Mutating a nanobody against a prefoldin subunit

The target is a prefoldin subunit from Selenastraceae, possibly a single domain of it: MAQPGPDKDTQTLLELRNKLEMSSSYLAMVQQQQRRNAVNTRRAQLTLDELQALPESAPMFKIVGKAYFFSPKPELVEGLSSDVQAGRDAAGELLKQHERAEKALRDVQTEITEVVKGSPAAAAAFQKALAGA

The starting nanobody, numbered sequentially like the target rather than by an antibody scheme, is: EVQLQESGGGLVQAGGSLRLSCAASGSLSGVLSLGWYRQAPGKQREVVAVILLGVVPNYVDSVKGRFTISRDNAKNTVYLQMNSLKPEDTAVYYCNVIRRGVGLTNEWGKGTLVTVSS

None of these binders has been made or tested, and all structures and binding outcomes are computed.

Round 1 combines V56N in CDR2 with I98L in CDR3. The binder's V56 rests against the target's V116 and K117, and I98 against its L130. Our model suggests that the pair greatly hinders recognition of the target. No reliable binding arrangement emerges. A polar amide may suit the surface around V116 poorly, but either mutation could be responsible.

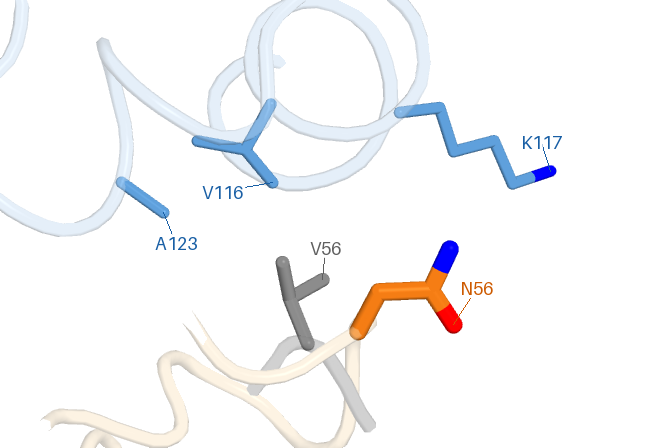
V56N near the target's V116, K117 and A123, with the old side chain gray, the new one orange and target residues blue. Throughout, dashed lines are the polar contacts of just the one model drawn; the text follows the consensus of the predictions, so the two can differ.

Round 2 returns to the starting design for L53I and G103P. L53, in CDR2, lies among the target's Q109, I112, T113, V116 and F126, while G103, in CDR3, grazes its S24 and S25. Think of this pair as a large downgrade to predicted binding. The variant cannot be placed with confidence. Isoleucine branches closer to the backbone than leucine and proline restricts the loop, so both could disturb the fit.

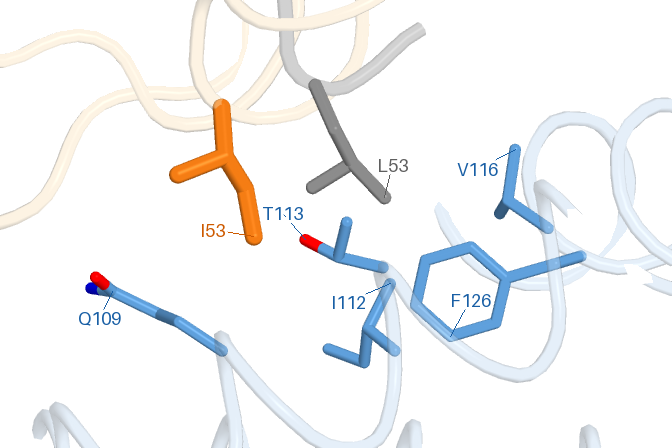
L53I among the target's Q109, I112, T113, V116 and F126.

Round 3 pairs L53I, at that same cluster, with S33T in CDR1, where the serine only brushes the target's L130. The variant's predicted affinity sinks far below the running best. Again there is no dependable pose. Suspicion falls on the shared isoleucine, although it is never tried alone.

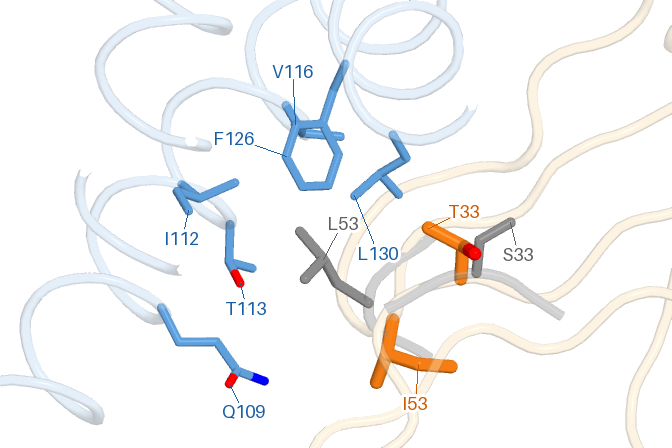
L53I and S33T laid onto the earlier pose, near the target's I112, F126 and L130.

Round 4 introduces L53G and N58I, both in CDR2. L53 sits against the patch around the target's I112 and F126, and N58 against its A123. Upon these mutations, the modelled complex forms far less readily. Its geometry is uncertain. Glycine removes a side chain from the hydrophobic patch, a plausible cause that cannot be separated from N58I.

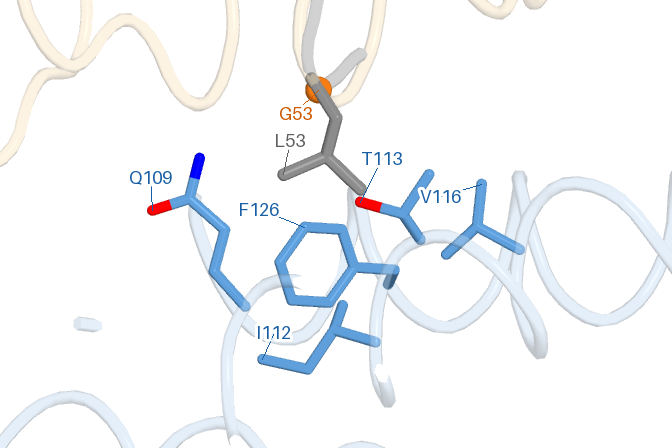
L53G laid onto the earlier pose, facing the target's I112, V116 and F126.

Round 5 tests V55P and I98T. V55, in CDR2, skims the target's T113 and K117, and I98 leans on its L130. Next to the running best, the variant is predicted to bind much worse. No convincing pose is found. Threonine may offer L130 too little nonpolar surface, or proline may distort CDR2.

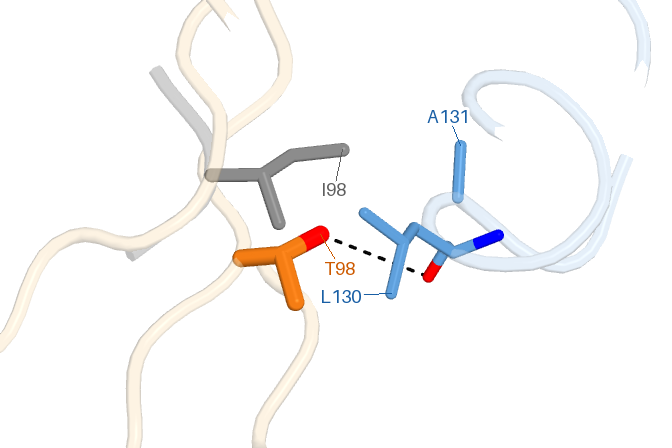
I98T beside the target's L130 and A131.

Round 6 makes N58Y and V102F. N58 contacts the target's A123, while V102, in CDR3, only just reaches its A28. Our model suggests that the pair enhances recognition, and it becomes the running best. Y58 spreads across A123, A124 and Q127, and F102 settles against A28. Small alanines probably leave room for aromatic rings to lie on the helices, though the credit cannot be divided.

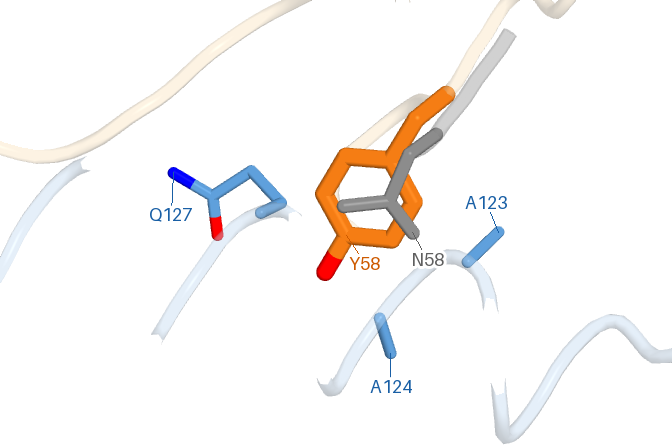
N58Y with the target's A123, A124 and Q127.

Round 7 makes L53M alone, replacing a leucine that now touches the target's I112, T113, V116 and F126. Think of it as an upgrade to predicted binding, which is carried forward. M53 gives up V116 and reaches Q109, while the binder's L52 shifts from F126 to V116. In CDR3, G101 gains a backbone hydrogen bond with the target's S25, and F102 picks up M29. A flexible, unbranched hydrophobic chain may fit here in a way that isoleucine and glycine cannot.

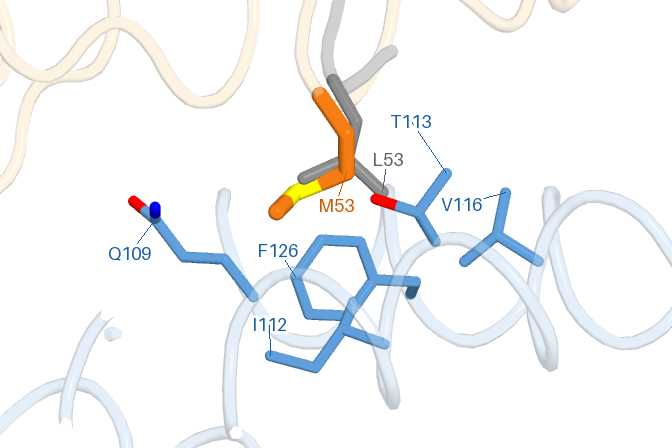
L53M against the target's Q109, I112, T113, V116 and F126.

Round 8 tests V50N in CDR2, where valine makes only glancing contact with the target's Q127. The variant's predicted affinity falls below the running best. N50 hydrogen bonds to Q127 and L52 regains F126, but the binder's V47 and L52 both lose Q127, and the G101 bond to S25 disappears. The new bond apparently fails to repay the disturbance around it.

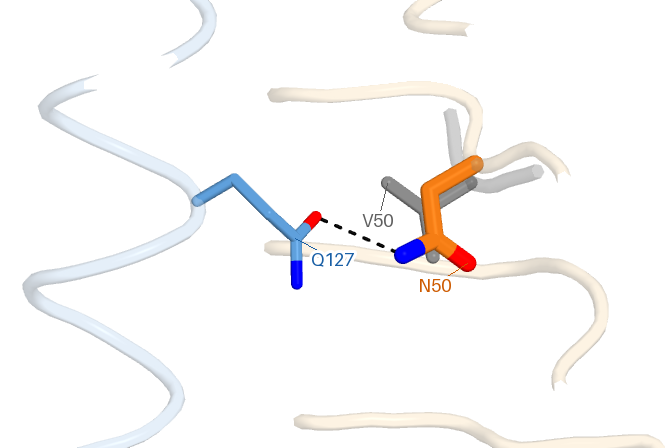
V50N beside the target's Q127.

Round 9 combines V56Y and R100T. V56 lies on the target's V116 and K117, while R100, in CDR3, lies along its S24 and L105 and hydrogen bonds to Q109. Upon these mutations, the complex is expected to form far less readily. Y56 trades K117 for A123, and T100 touches only L20 and S24. The contacts that L52, G101 and F102 gained in round 7 also vanish. Threonine's short reach or tyrosine's bulk could each unsettle the interface.

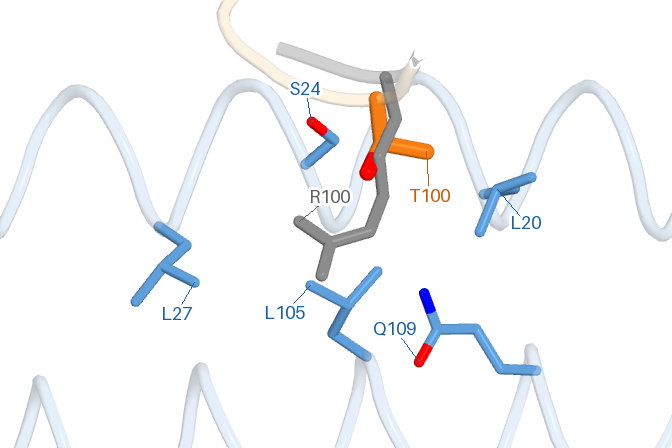
R100T with the target's L20, S24, L105 and Q109.

Round 10 makes S33A and L104I. S33 is at the fringe of the target's L130, and L104, in CDR3, rests on its E21. Next to the running best, the variant is predicted to bind worse. Both new residues keep those contacts, but G101 loses its hydrogen bonds to the target's S24 and S25, and F102 loses M29. The cost may lie in a displaced CDR3.

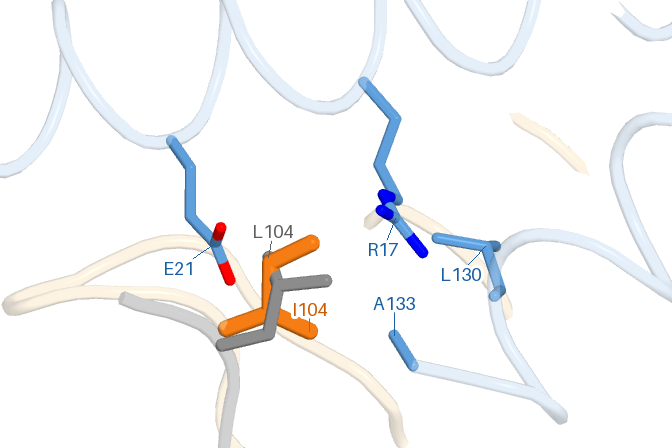
L104I near the target's R17 and E21.

Round 11 pairs L32I in CDR1 with T105V in CDR3. L32 bridges the target's L20 and L130, whereas T105 has no lasting target contact. Our model suggests that the pair enhances recognition, making it the running best. I32 adds F126, while V105 stays off the target. The binder's F102 reaches Q32, L104 reaches L20, and G103 gains a backbone hydrogen bond to S24, although L52 loses Q127 and G101 its bond to S25. Fuller hydrophobic packing by I32 is a plausible reason, but V105 may help indirectly.

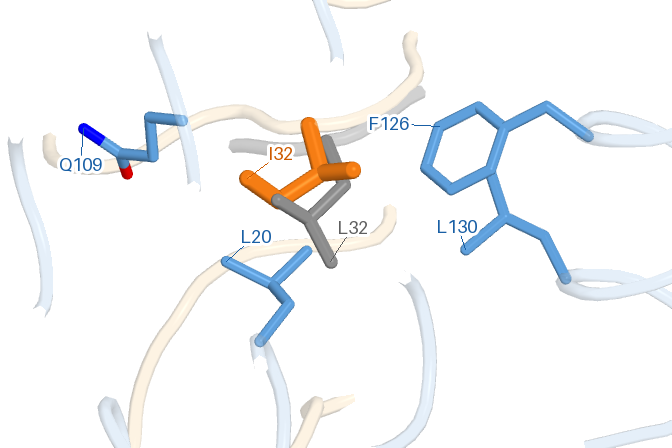
L32I among the target's L20, F126 and L130.

Round 12 tries L104I by itself, where leucine now spans the target's R17, L20 and E21. Think of it as a downgrade to predicted binding. I104 retains L20 and E21 but misses R17. Leucine's shape seems better matched to this helix face, which may also account for some of the decline in round 10.

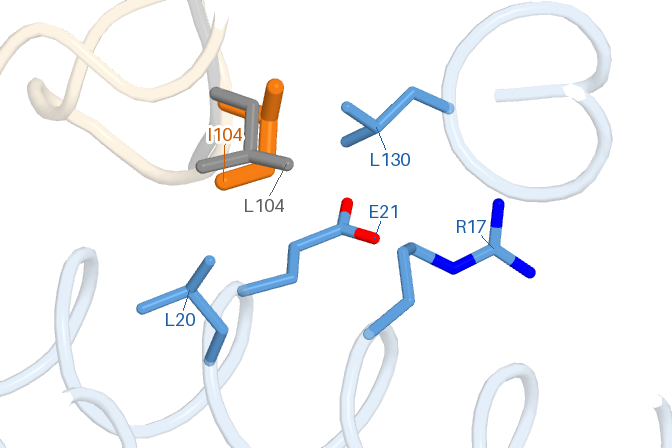
L104I facing the target's R17, L20 and E21.

Round 13 introduces L52N and V56I in CDR2. L52 nestles against the target's V116, A123 and F126, and V56 against its V116 and K117. The variant's predicted affinity drops far below the running best. No trustworthy pose results. Burying an amide in this nonpolar site is probably costly, though the larger isoleucine may contribute.

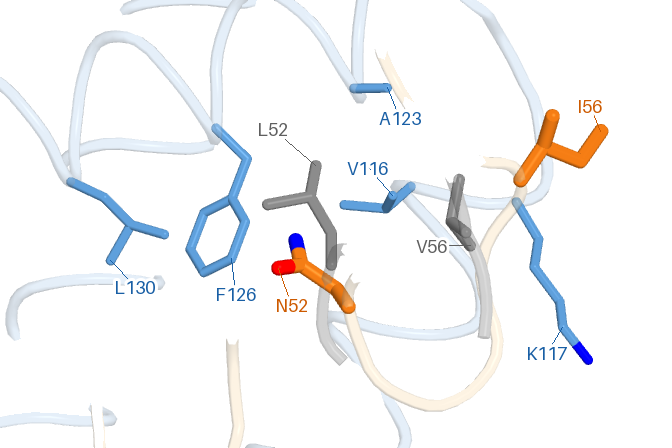
L52N and V56I laid onto the earlier pose, near the target's V116, K117, A123 and F126.

Round 14 makes V50I and L52D. V50 grazes the target's Q127, and L52 covers its V116, A123 and F126. Upon these mutations, the modelled complex forms far less readily. The binder finds no well-defined position. Aspartate would shed water without gaining a charged partner among those residues, making it the likelier cause.

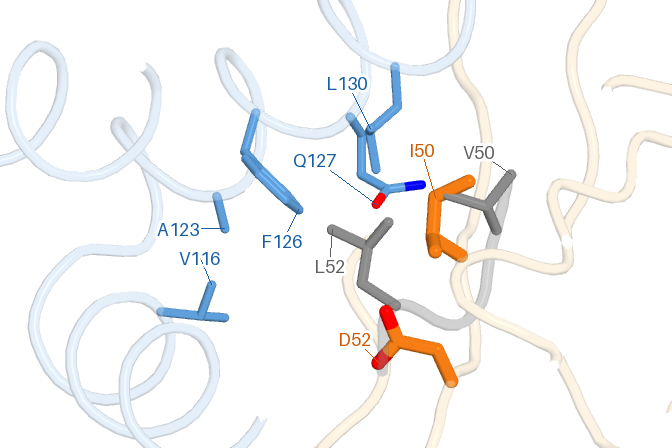
L52D and V50I near the target's V116, A123, F126 and Q127.

Round 15 combines L52A and V56S, replacing two side chains that share the target's V116. Next to the running best, the variant is predicted to bind much worse. Its placement is unresolved. Both replacements are smaller, and the three results at position 52 together suggest a need for both bulk and nonpolar character, although each involves a second mutation.

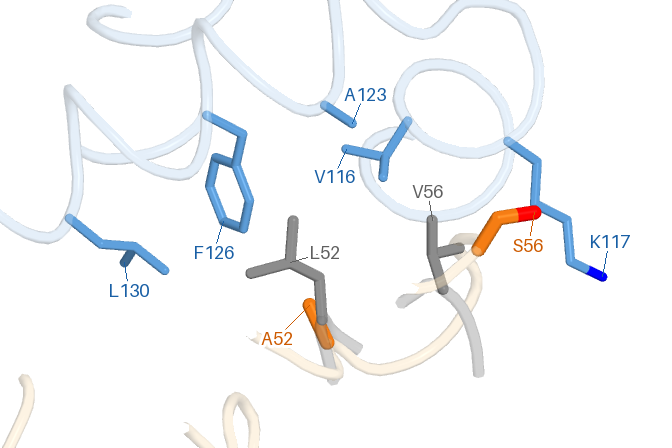
L52A and V56S laid onto the earlier pose, near the target's V116, K117, A123 and F126.

Round 16 tests V56D and Y58G. V56 meets the target's V116 and K117, and Y58 covers its A123, A124 and Q127. Our model suggests that the pair greatly hinders recognition. Neither new residue keeps a steady contact, even with positively charged K117 near the aspartate. The binder's I32 loses F126 and L130, and V47 loses Q127. New contacts from V50, V55 and I98 apparently cannot replace the lost packing.

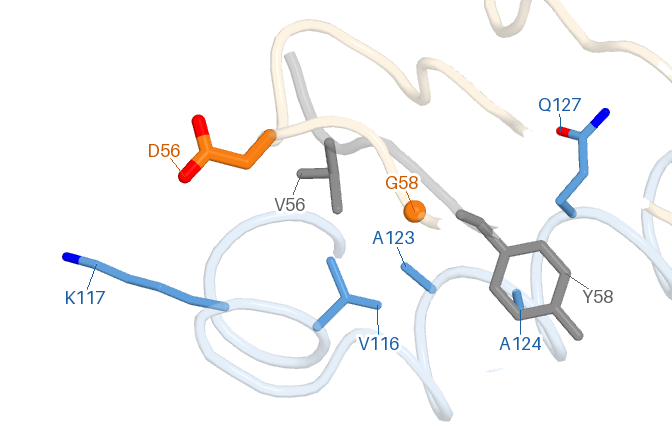
Y58G and V56D near the target's V116, K117, A123, A124 and Q127.

Round 17 makes V55P and R100L. V55 now touches the target's K117, and R100 its S24 and L105. Think of this pair as a downgrade to predicted binding. P55 leaves the target, while L100 keeps both contacts and adds L20. The binder's S33, V50 and M53 gain contacts too, but I32 loses L20, F126 and L130. Leucine may crowd I32 away from L20, or proline may shift CDR2.

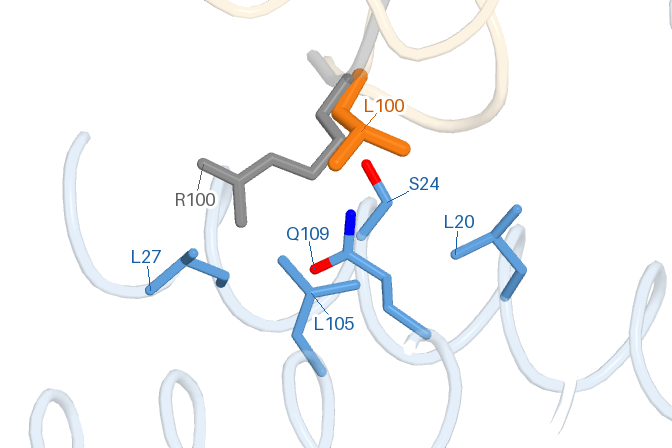
R100L with the target's L20, S24 and L105.

Round 18 tests G103R, replacing a glycine whose backbone hydrogen bonds to the target's S24 and S25. The variant's predicted affinity stays about level with the running best, and the mutation is not kept. R103 loses those bonds and only brushes E21. The binder's S33 and V50 engage Q127 as V47 and Y58 release it, M53 loses F126, and G101 recovers its bond to S25. These exchanges may roughly cancel.

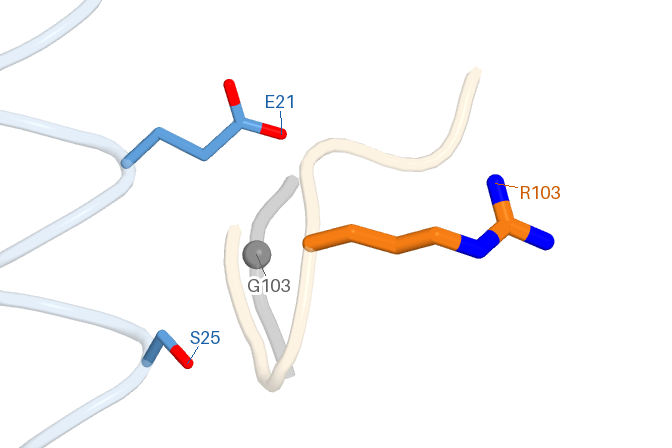
G103R beside the target's E21 and S25.

The overall best is the round 11 design, carrying L32I, L53M, N58Y, V102F and T105V. It is predicted to bind far better than the start, with moderate confidence in its modelled interface: EVQLQESGGGLVQAGGSLRLSCAASGSLSGVISLGWYRQAPGKQREVVAVILMGVVPYYVDSVKGRFTISRDNAKNTVYLQMNSLKPEDTAVYYCNVIRRGFGLVNEWGKGTLVTVSS

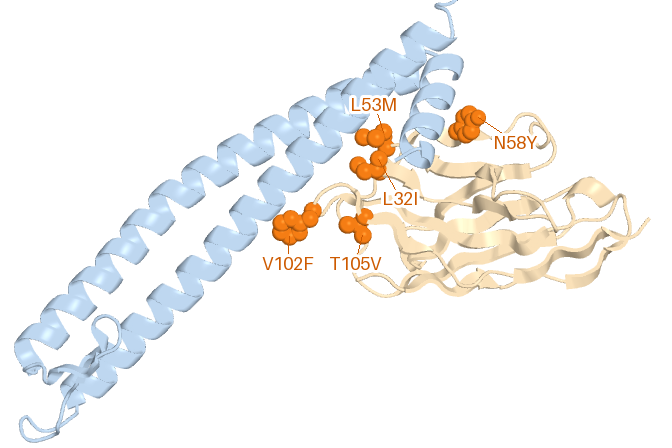
The final complex, with the target pale blue, the binder pale orange and side chains that differ from the start as orange spheres.

The predictions favor a binder that covers the target's helices with well-fitted hydrophobic side chains. In CDR2, they favor leucine at 52 against V116, A123 and F126, flexible methionine at 53 against Q109, I112, T113 and F126, and compact valines at 55 and 56 by K117. The binder's I32 and I98 meet at the target's L130, with I32 also joining L20 and F126, while framework residues Y37 and V47 hold Q127. Aromatic rings at 58 and 102, favored as a pair, cover the surfaces around the target's A123 and A28. In CDR3, the preferred design keeps the long R100 along S24 and L105, backbone hydrogen bonds from glycines 101 and 103 to the target's serines, and leucine rather than isoleucine at 104.

The predictions disfavor asparagine at 50 and, on the weaker evidence of paired mutations, polar or small residues at 52 and 56, isoleucine or glycine at 53, proline in these loops, and replacement of I98 or R100. An added hydrogen bond or charge is not expected to help unless the surrounding packing survives.